The target is an HTH merR-type domain-containing protein from unclassified Chloroflexota.

Target sequence: MNWKDWKASEYEKPLFTRSVAARLARVSVEFLTQCEQERLVESQIMRGGDRGLSRRDIHHLARIRRLQEDLELDMPAVEVVLRLRQRVIELLRMLDEMERVMANREEELIAEIRALQRRMAEEIPWEKDER

Starting minibinder sequence: DDDDSDINIKIVDVIARILFGSDDKDEVEEIIEAAKAGDGKKVVKLVKKLIKKNKISSPLGKLLVKLMVVNLLDIADGANDDEIDKEE

Folding the sequences together gives this model.
């Protein structure tokens, strides 16, 4: 449980220099520069002041490479697919949150029903302010 | 990375529902299991079979297939996280 929250924090930290990130994503530094210019990737300031990229950025670069080189998309089409992917992720996160809210409300309703059942067994007095 | 694999699976499921509806649910699960096993050749083979069966030819349909395939290949390449960790 908690390791996923910790790993998510580390996943987005800019721990890799631009040259290391490019190598890990199996792209040239020139390709990385192009992606930065088109705002597909944004480097961040590392500890120590240099610009760096996160593990998430490396996976993102690899995804851009696959779309362009393996699936033969031009850069405008890559942008459309990446935007669509992001919209799907956002919707999935909204669904997860809705499921959590509904589960919490279900627990609250069960607790209210049990409280009412106890009050009825005790001949619950009727109050106009039920707090 | 299991967290990345989970989101990629969810994306595949959504795209597959858009492209194929519920009619090919068993085939989509077979594709996801092939990706989890790292079998990229089987993934491509099974995806091509579904594309042909469902006659996917529109430009949007083709882009959605590419989104689905890139996420499936991310799942199959999940062991590459070891290479990234080695560079730290």
């Amino acid at each position: 449980m908690n390791w996923k929250d910790w790993k998510a924090s580390e996943y987005e930290k800019p721990l890799f220099t631009r040259s290391v990130a490019a190598r890990l994503a199996r792209v040239s530094v020139e390709f990385l520069t192009q992606c930065e210019q088109e705002r597909l990737v944004e480097s961040q300031i590392m500890r120590g002041g240099d610009r760096g990229l996160s593990r998430r950025d490396i996976h993102h670069l690899a995804r851009i490479r696959r779309l362009q080189e393996d699936l033969e998309l031009d850069m405008p089409a890559v942008e459309v697919v990446l935007r669509l992917r992001q919209r799907v992720i956002e919707l999935l996160r909204m669904l997860d949150e809705m499921e959590r809210v509904m589960a919490n409300r279900e627990e609250e309703l069960i607790a209210e029903i049990r409280a009412l059942q106890r009050r009825m067994a005790e001949e619950i007095p009727w109050e106009k302010d039920e707090r | 990375d299991d967290d990345d694999s989970d989101i990629n699976i969810k994306i595949v499921d959504v795209i597959a529902r858009i492209l194929f509806g519920s009619d090919d649910k068993d085939e989509v699960e077979e594709i996801i299991e092939a990706a989890k096993a790292g079998d990229g050749k089987k993934v491509v083979k099974l995806v091509k079979k579904l594309i042909k069966k469902n006659k996917i030819s529109s430009p949007l349909g083709k882009l959605l297939v590419k989104l689905m395939v890139v996420n499936l290949l991310d799942i199959a390449d999940g062991a590459n996280d070891d290479e990234i960790d080695k560079e730290e």

All structures and binding effects here are computed predictions, not experimental measurements.

## Candidate 1: positions 10 and 85

In the binder, Lys10 to Phe together with Asp85 to Glu probably gives worse binding, by prediction. In the starting design, our first baseline, Lys10 in helix 1 forms a salt bridge with target Asp96, and loop residue Asp85 forms one with target Arg55. The candidate has no reliable modelled pose, and neither mutation can be blamed individually.

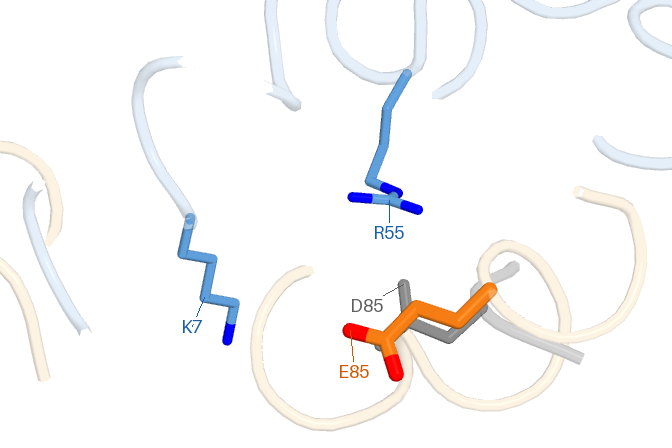
Binder Asp85 to Glu near target Lys7 and Arg55, with the old side chain gray, the new one orange and target residues blue. Only one of the repeated predictions is pictured each time, with dashes for its possible hydrogen bonds; the description keeps to bonds found in a majority of the models.

## Candidate 2: position 4

Owing to Asp4 to Ile, the complex is predicted to strengthen. This helix 1 aspartate has no steady partner, whereas isoleucine packs against target Tyr11, plausibly because a hydrocarbon side chain suits the aromatic ring. Elsewhere, binder Asp77 gains a salt bridge to target Arg26, and the binder's tail reaches target Leu15 and Val20. Ile4 joins the baseline.

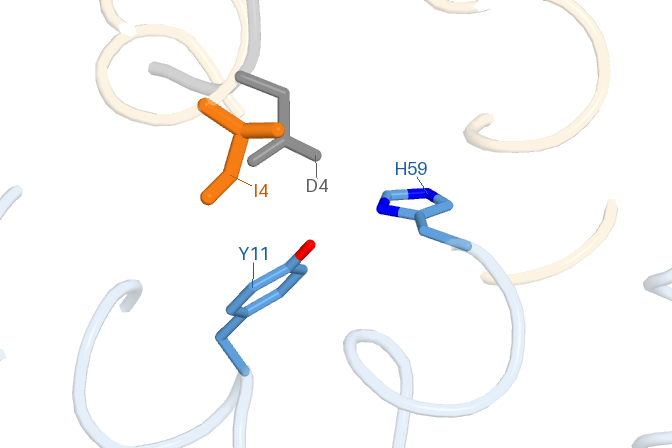
Binder Asp4 to Ile, with target Tyr11 and His59.

## Candidate 3: position 81

Predicted affinity following Asp81 to Asn turns out lower. This loop aspartate hydrogen-bonds to target His59. Asparagine keeps the shape and drops the charge, which may matter in this setting, but the candidate cannot be placed with confidence, so the cause is unclear. The baseline stands.

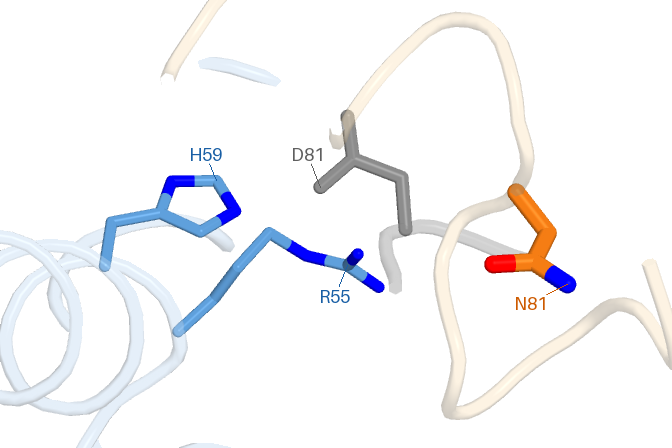
Binder Asp81 to Asn, laid onto the earlier pose, with target Arg55 and His59.

## Candidate 4: position 1

Asp1 to Tyr is predicted to make a worse binder and is dropped. The terminal aspartate only grazes target Lys7, while tyrosine packs against both Lys7 and Tyr11. However, binder Asp77 loses target Arg26, and binder Ile84 leaves target Phe16 and Arg55. A local gain need not improve the whole interface.

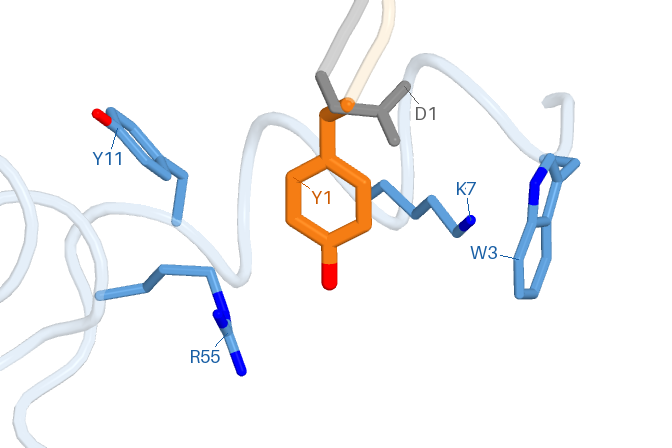
Binder Asp1 to Tyr, with target Trp3, Lys7, Tyr11 and Arg55.

## Candidate 5: position 74

With Asp74 to Glu, the modelled complex strengthens. In helix 4, aspartate forms salt bridges with target Arg63 and Arg66; the longer glutamate keeps the first and packs along Arg66. Binder Lys66 gains a hydrogen bond to the backbone of target Leu71, and binder Val69 packs on that leucine. The extra reach may seat the helix better, although contacts with target Arg26 and Phe16 are lost. Glu74 is carried forward.

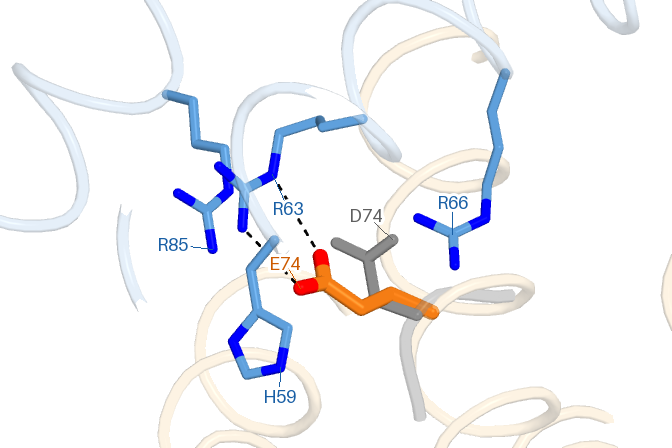
Binder Asp74 to Glu, with target His59, Arg63, Arg66 and Arg85.

## Candidate 6: position 66

Computed affinity after Lys66 to Arg comes out lower. At this helix 4 position, both residues pack against target Leu71 and Leu73 and hydrogen-bond to the Leu71 backbone. The contacts do not explain the decline, and the baseline keeps lysine.

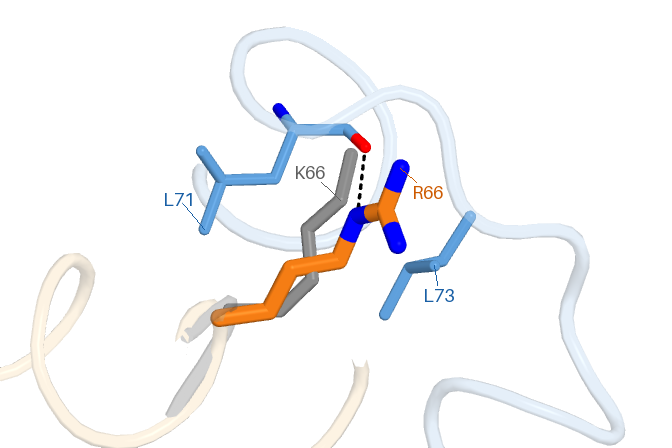
Binder Lys66 to Arg, with target Leu71 and Leu73.

## Candidate 7: positions 66 and 81

Lys66 to Ala with Asp81 to Asn is predicted to give a better binder. Alanine gives up the backbone hydrogen bond and only brushes target Leu67, Leu71, Leu73 and Val81. Binder Asp81 by now hardly touches target His59, and asparagine has no steady partner.

Removing a long, charged residue from a hydrophobic patch may help. Yet Asn81 alone fared worse on an earlier baseline, so Ala66 is not isolated as the cause. Both mutations are kept.

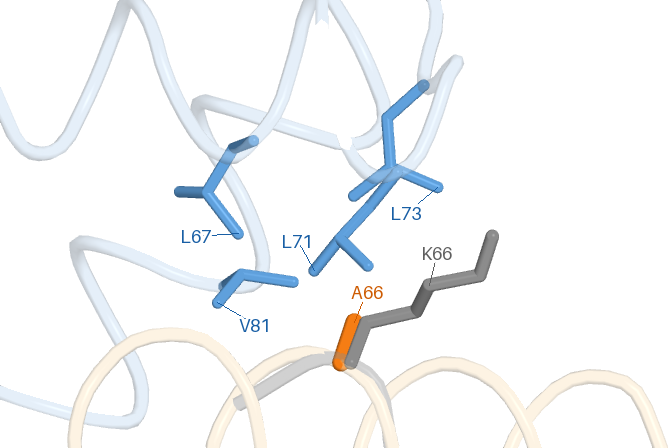
Binder Lys66 to Ala, with target Leu67, Leu71, Leu73 and Val81.

## Candidate 8: positions 7, 73, 86 and 88

Owing to Ile7 to Met, Leu73 to Met, Lys86 to Asn and Glu88 to Leu, the predicted complex weakens greatly. Ile7 and Leu73 make only glancing contact, while Met7 packs on target Leu92 and Arg93, and Met73 on target Arg63, Arg66 and Leu67. In the previously unengaged tail, Asn86 stays free and Leu88 meets target Phe16, Leu24 and Arg55.

The pose shifts, however, and binder Ile11 loses target Arg85 and Ile89. The new packing may come at the expense of the original fit. None of the mutations is kept.

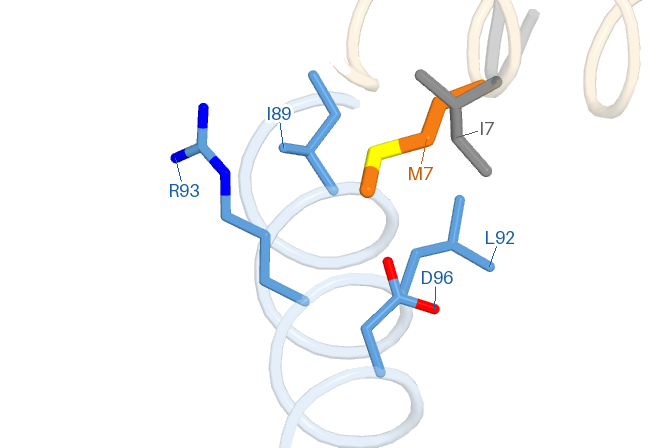
Binder Ile7 to Met, the old binder laid onto the new pose, with target Ile89, Leu92, Arg93 and Asp96.

## Candidate 9: positions 3, 10, 44 and 69

Predicted affinity following Asp3 to Pro, Lys10 to Glu, Val44 to Lys and Val69 to Ala turns out higher. Pro3 trades a salt bridge with target Lys4 for packing on Trp6. Glu10 gives up target Asp96, keeps Leu92, pairs with Lys4, and both packs on and hydrogen-bonds to Trp3. In helix 3, Lys44 forms a salt bridge with target Asp70 where valine had no steady contact. Ala69 still touches target Leu71.

Binder Ile4, Asp6 and Ile7 also gain tryptophan contacts, suggesting that helix 1 now holds the target's N-terminal segment better. The mutations enter the baseline together and share the credit.

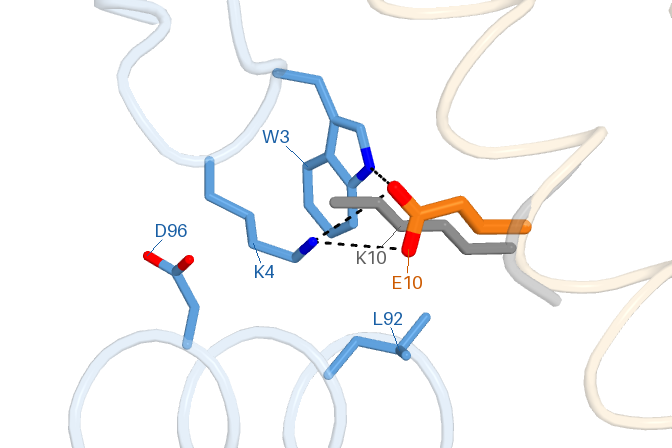
Binder Lys10 to Glu, with target Trp3, Lys4, Leu92 and Asp96.

## Candidate 10: position 8

Asn8 to Phe probably makes a worse binder, the model predicts. Asparagine hydrogen-bonds to target Arg85; phenylalanine cannot, and merely skims Arg63 and Arg85. Binder Pro3 and Ile4 also lose their aromatic partners. A small polar residue seems better suited here, and Asn8 stays.

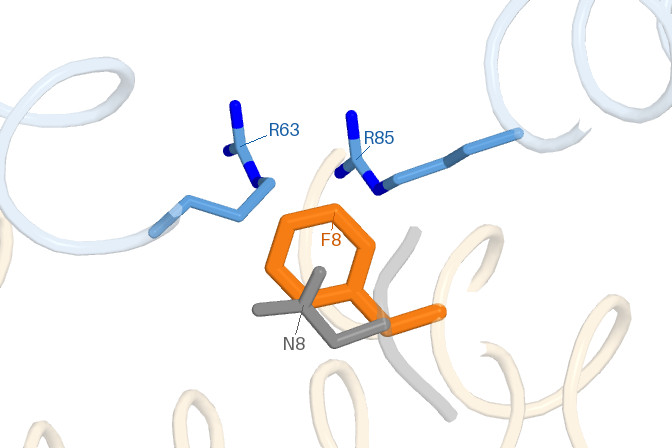
Binder Asn8 to Phe, with target Arg63 and Arg85.

## Candidate 11: position 87

With Glu87 to Asp, the modelled complex stays about as strong as before. Neither acid steadily contacts the target from this tail position, which likely explains the indifference. The baseline is unchanged.

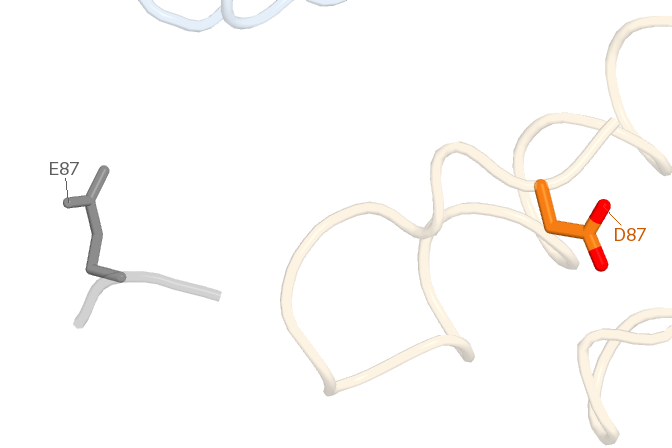
Binder Glu87 to Asp, the old binder laid onto the new pose, with no target residue close enough to draw.

## Candidate 12: position 69

Computed affinity following Ala69 to Arg is essentially unchanged. Both pack on target Leu71, as valine did, so this helix 4 site appears tolerant of size. Binder Lys44 loses its salt bridge to target Asp70 without evident net cost. Alanine stays.

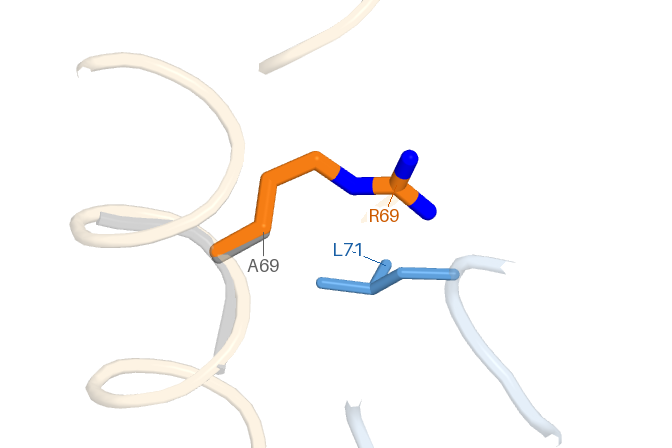
Binder Ala69 to Arg, with target Leu71.

## Candidate 13: position 44

Lys44 to Asn is predicted to be a roughly neutral change. The shorter, uncharged residue loses target Asp70, as does binder Leu73. The salt bridge therefore seems dispensable, perhaps because water competes for it. The baseline retains lysine.

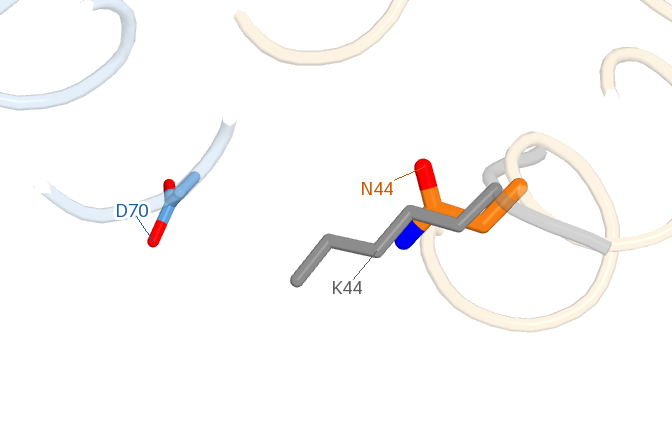
Binder Lys44 to Asn, with target Asp70.

## Candidate 14: positions 3, 7, 15 and 70

Owing to Pro3 to Ile, Ile7 to Trp, Ile15 to Phe and Val70 to Trp, the complex is predicted to weaken sharply. In the baseline, Pro3 packs on target Trp6, Ile7 on Trp3 and Ile89, and Val70 on Arg63, Arg66 and Leu67, while Ile15 grazes Val88. No dependable pose emerges for the candidate. Bulky rings may overcrowd these sites, but no single mutation is isolated, and all are discarded.

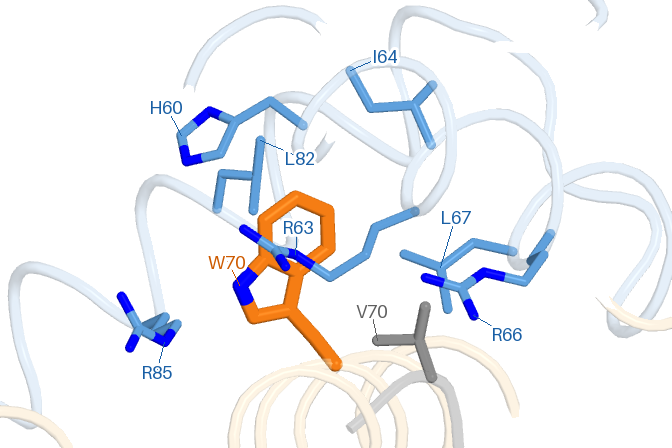
Binder Val70 to Trp, with surrounding target residues including Arg63, Arg66, Leu67 and Arg85.

## Candidate 15: position 84

Predicted affinity after Ile84 to Val turns out much the same. Isoleucine packs on target Leu24, and valine instead on Ile58 and His59. The loop seems able to exchange one resting place for another. Ile84 remains.

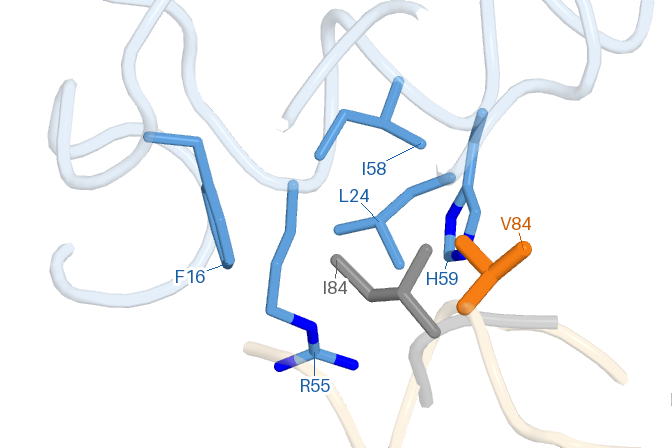
Binder Ile84 to Val, with target Phe16, Leu24, Arg55, Ile58 and His59.

## Candidate 16: positions 15 and 44

Ile15 to Met with Lys44 to Arg is probably neutral, according to the prediction. Methionine, like isoleucine, scarcely reaches target Val88, and arginine preserves the salt bridge to target Asp70. The chemistry changes little, and neither mutation is adopted.

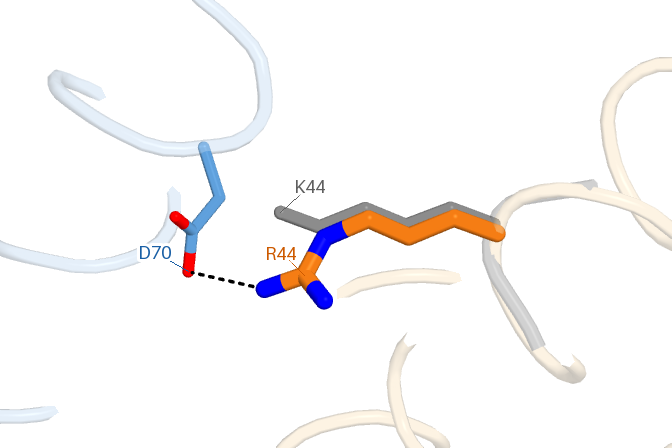
Binder Lys44 to Arg, with target Asp70.

## Candidate 17: position 85

With Asp85 to Tyr, the computed complex holds about as before. The loop aspartate now only brushes target Arg55 and His59. Tyrosine packs against His59, but this apparently adds little, and the baseline stands.

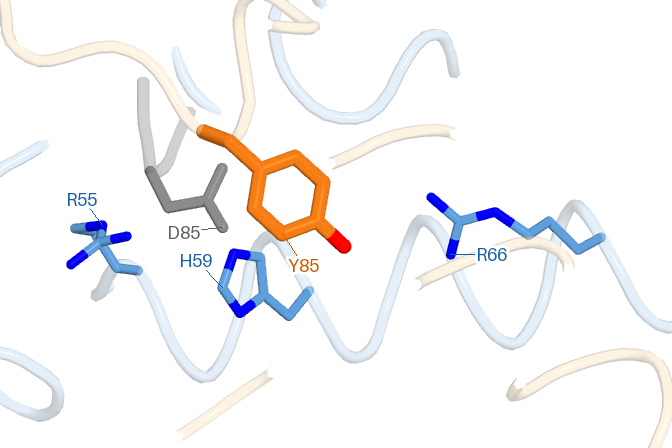
Binder Asp85 to Tyr, with target Arg55, His59 and Arg66.

## Candidate 18: position 77

Modelled affinity following Asp77 to Glu is about unchanged. Both acids in helix 4 pack and pair with target Arg66, and glutamate adds a salt bridge to Arg65. Either length seems to suit this basic patch, so aspartate stays.

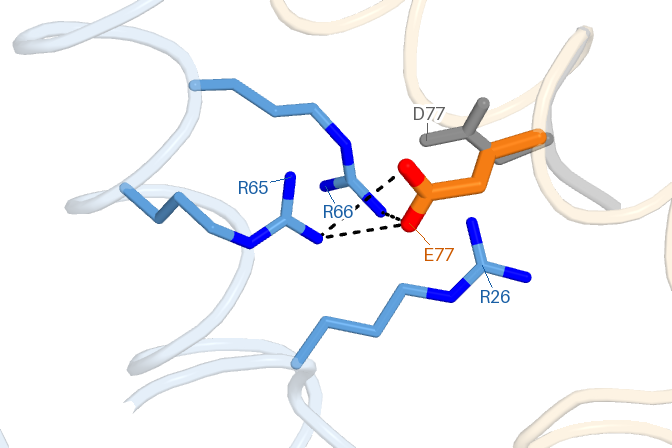
Binder Asp77 to Glu, with target Arg26, Arg65 and Arg66.

## Candidate 19: position 84

Ile84 to Leu is predicted to be a near-neutral change. Leucine keeps target Leu24 and adds Ile58 and His59. As with valine, rearranged packing in this loop makes little difference, and the baseline holds.

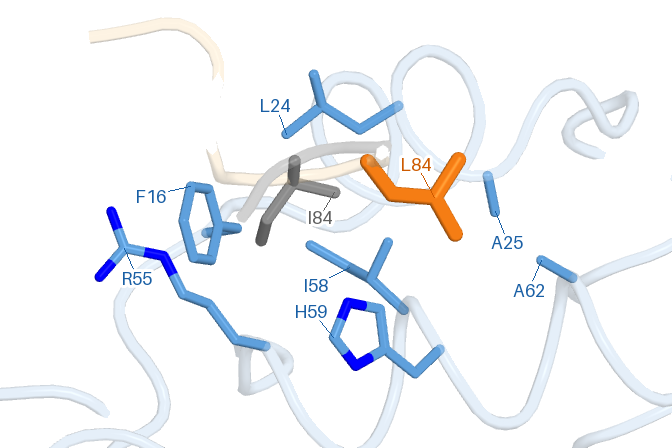
Binder Ile84 to Leu, with nearby target residues including Leu24, Ile58 and His59.

## What the predictions favor

The best design overall is candidate 9, predicted to bind far better than the start, with a confidently modelled interface. It carries Pro3, Ile4, Glu10, Lys44, Ala66, Ala69, Glu74 and Asn81.

Final sequence: DDPISDINIEIVDVIARILFGSDDKDEVEEIIEAAKAGDGKKVKKLVKKLIKKNKISSPLGKLLVALMAVNLLEIADGANNDEIDKEE

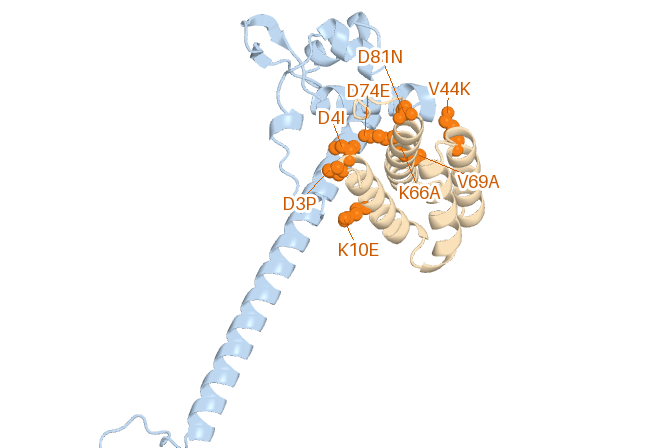
The final complex, with the target pale blue, the binder pale orange and side chains that differ from the start as orange spheres.

The predictions favor an interface carried by binder helices 1 and 4. Aliphatic residues at 7, 11, 14, 63, 67 and 70 cover target Leu67, Val81, Leu84, Val88, Ile89 and their neighbours. Small polar Asn8 and Asn71 hydrogen-bond to target Arg85, and acids at 74 and 77 meet target Arg63 and Arg66, with glutamate preferred at 74. Hydrophobic Ile4 suits target Tyr11, while Pro3 and Glu10, introduced within a group, engage target Trp6, Trp3 and Lys4.

Binder positions 44, 69, 84, 85 and 87 appear tolerant, and extra tail contacts bring little. The predictions argue against Tyr at 1, Phe at 8, Arg at 66 (where the best design has a small alanine), and loading several interface positions with larger side chains at once.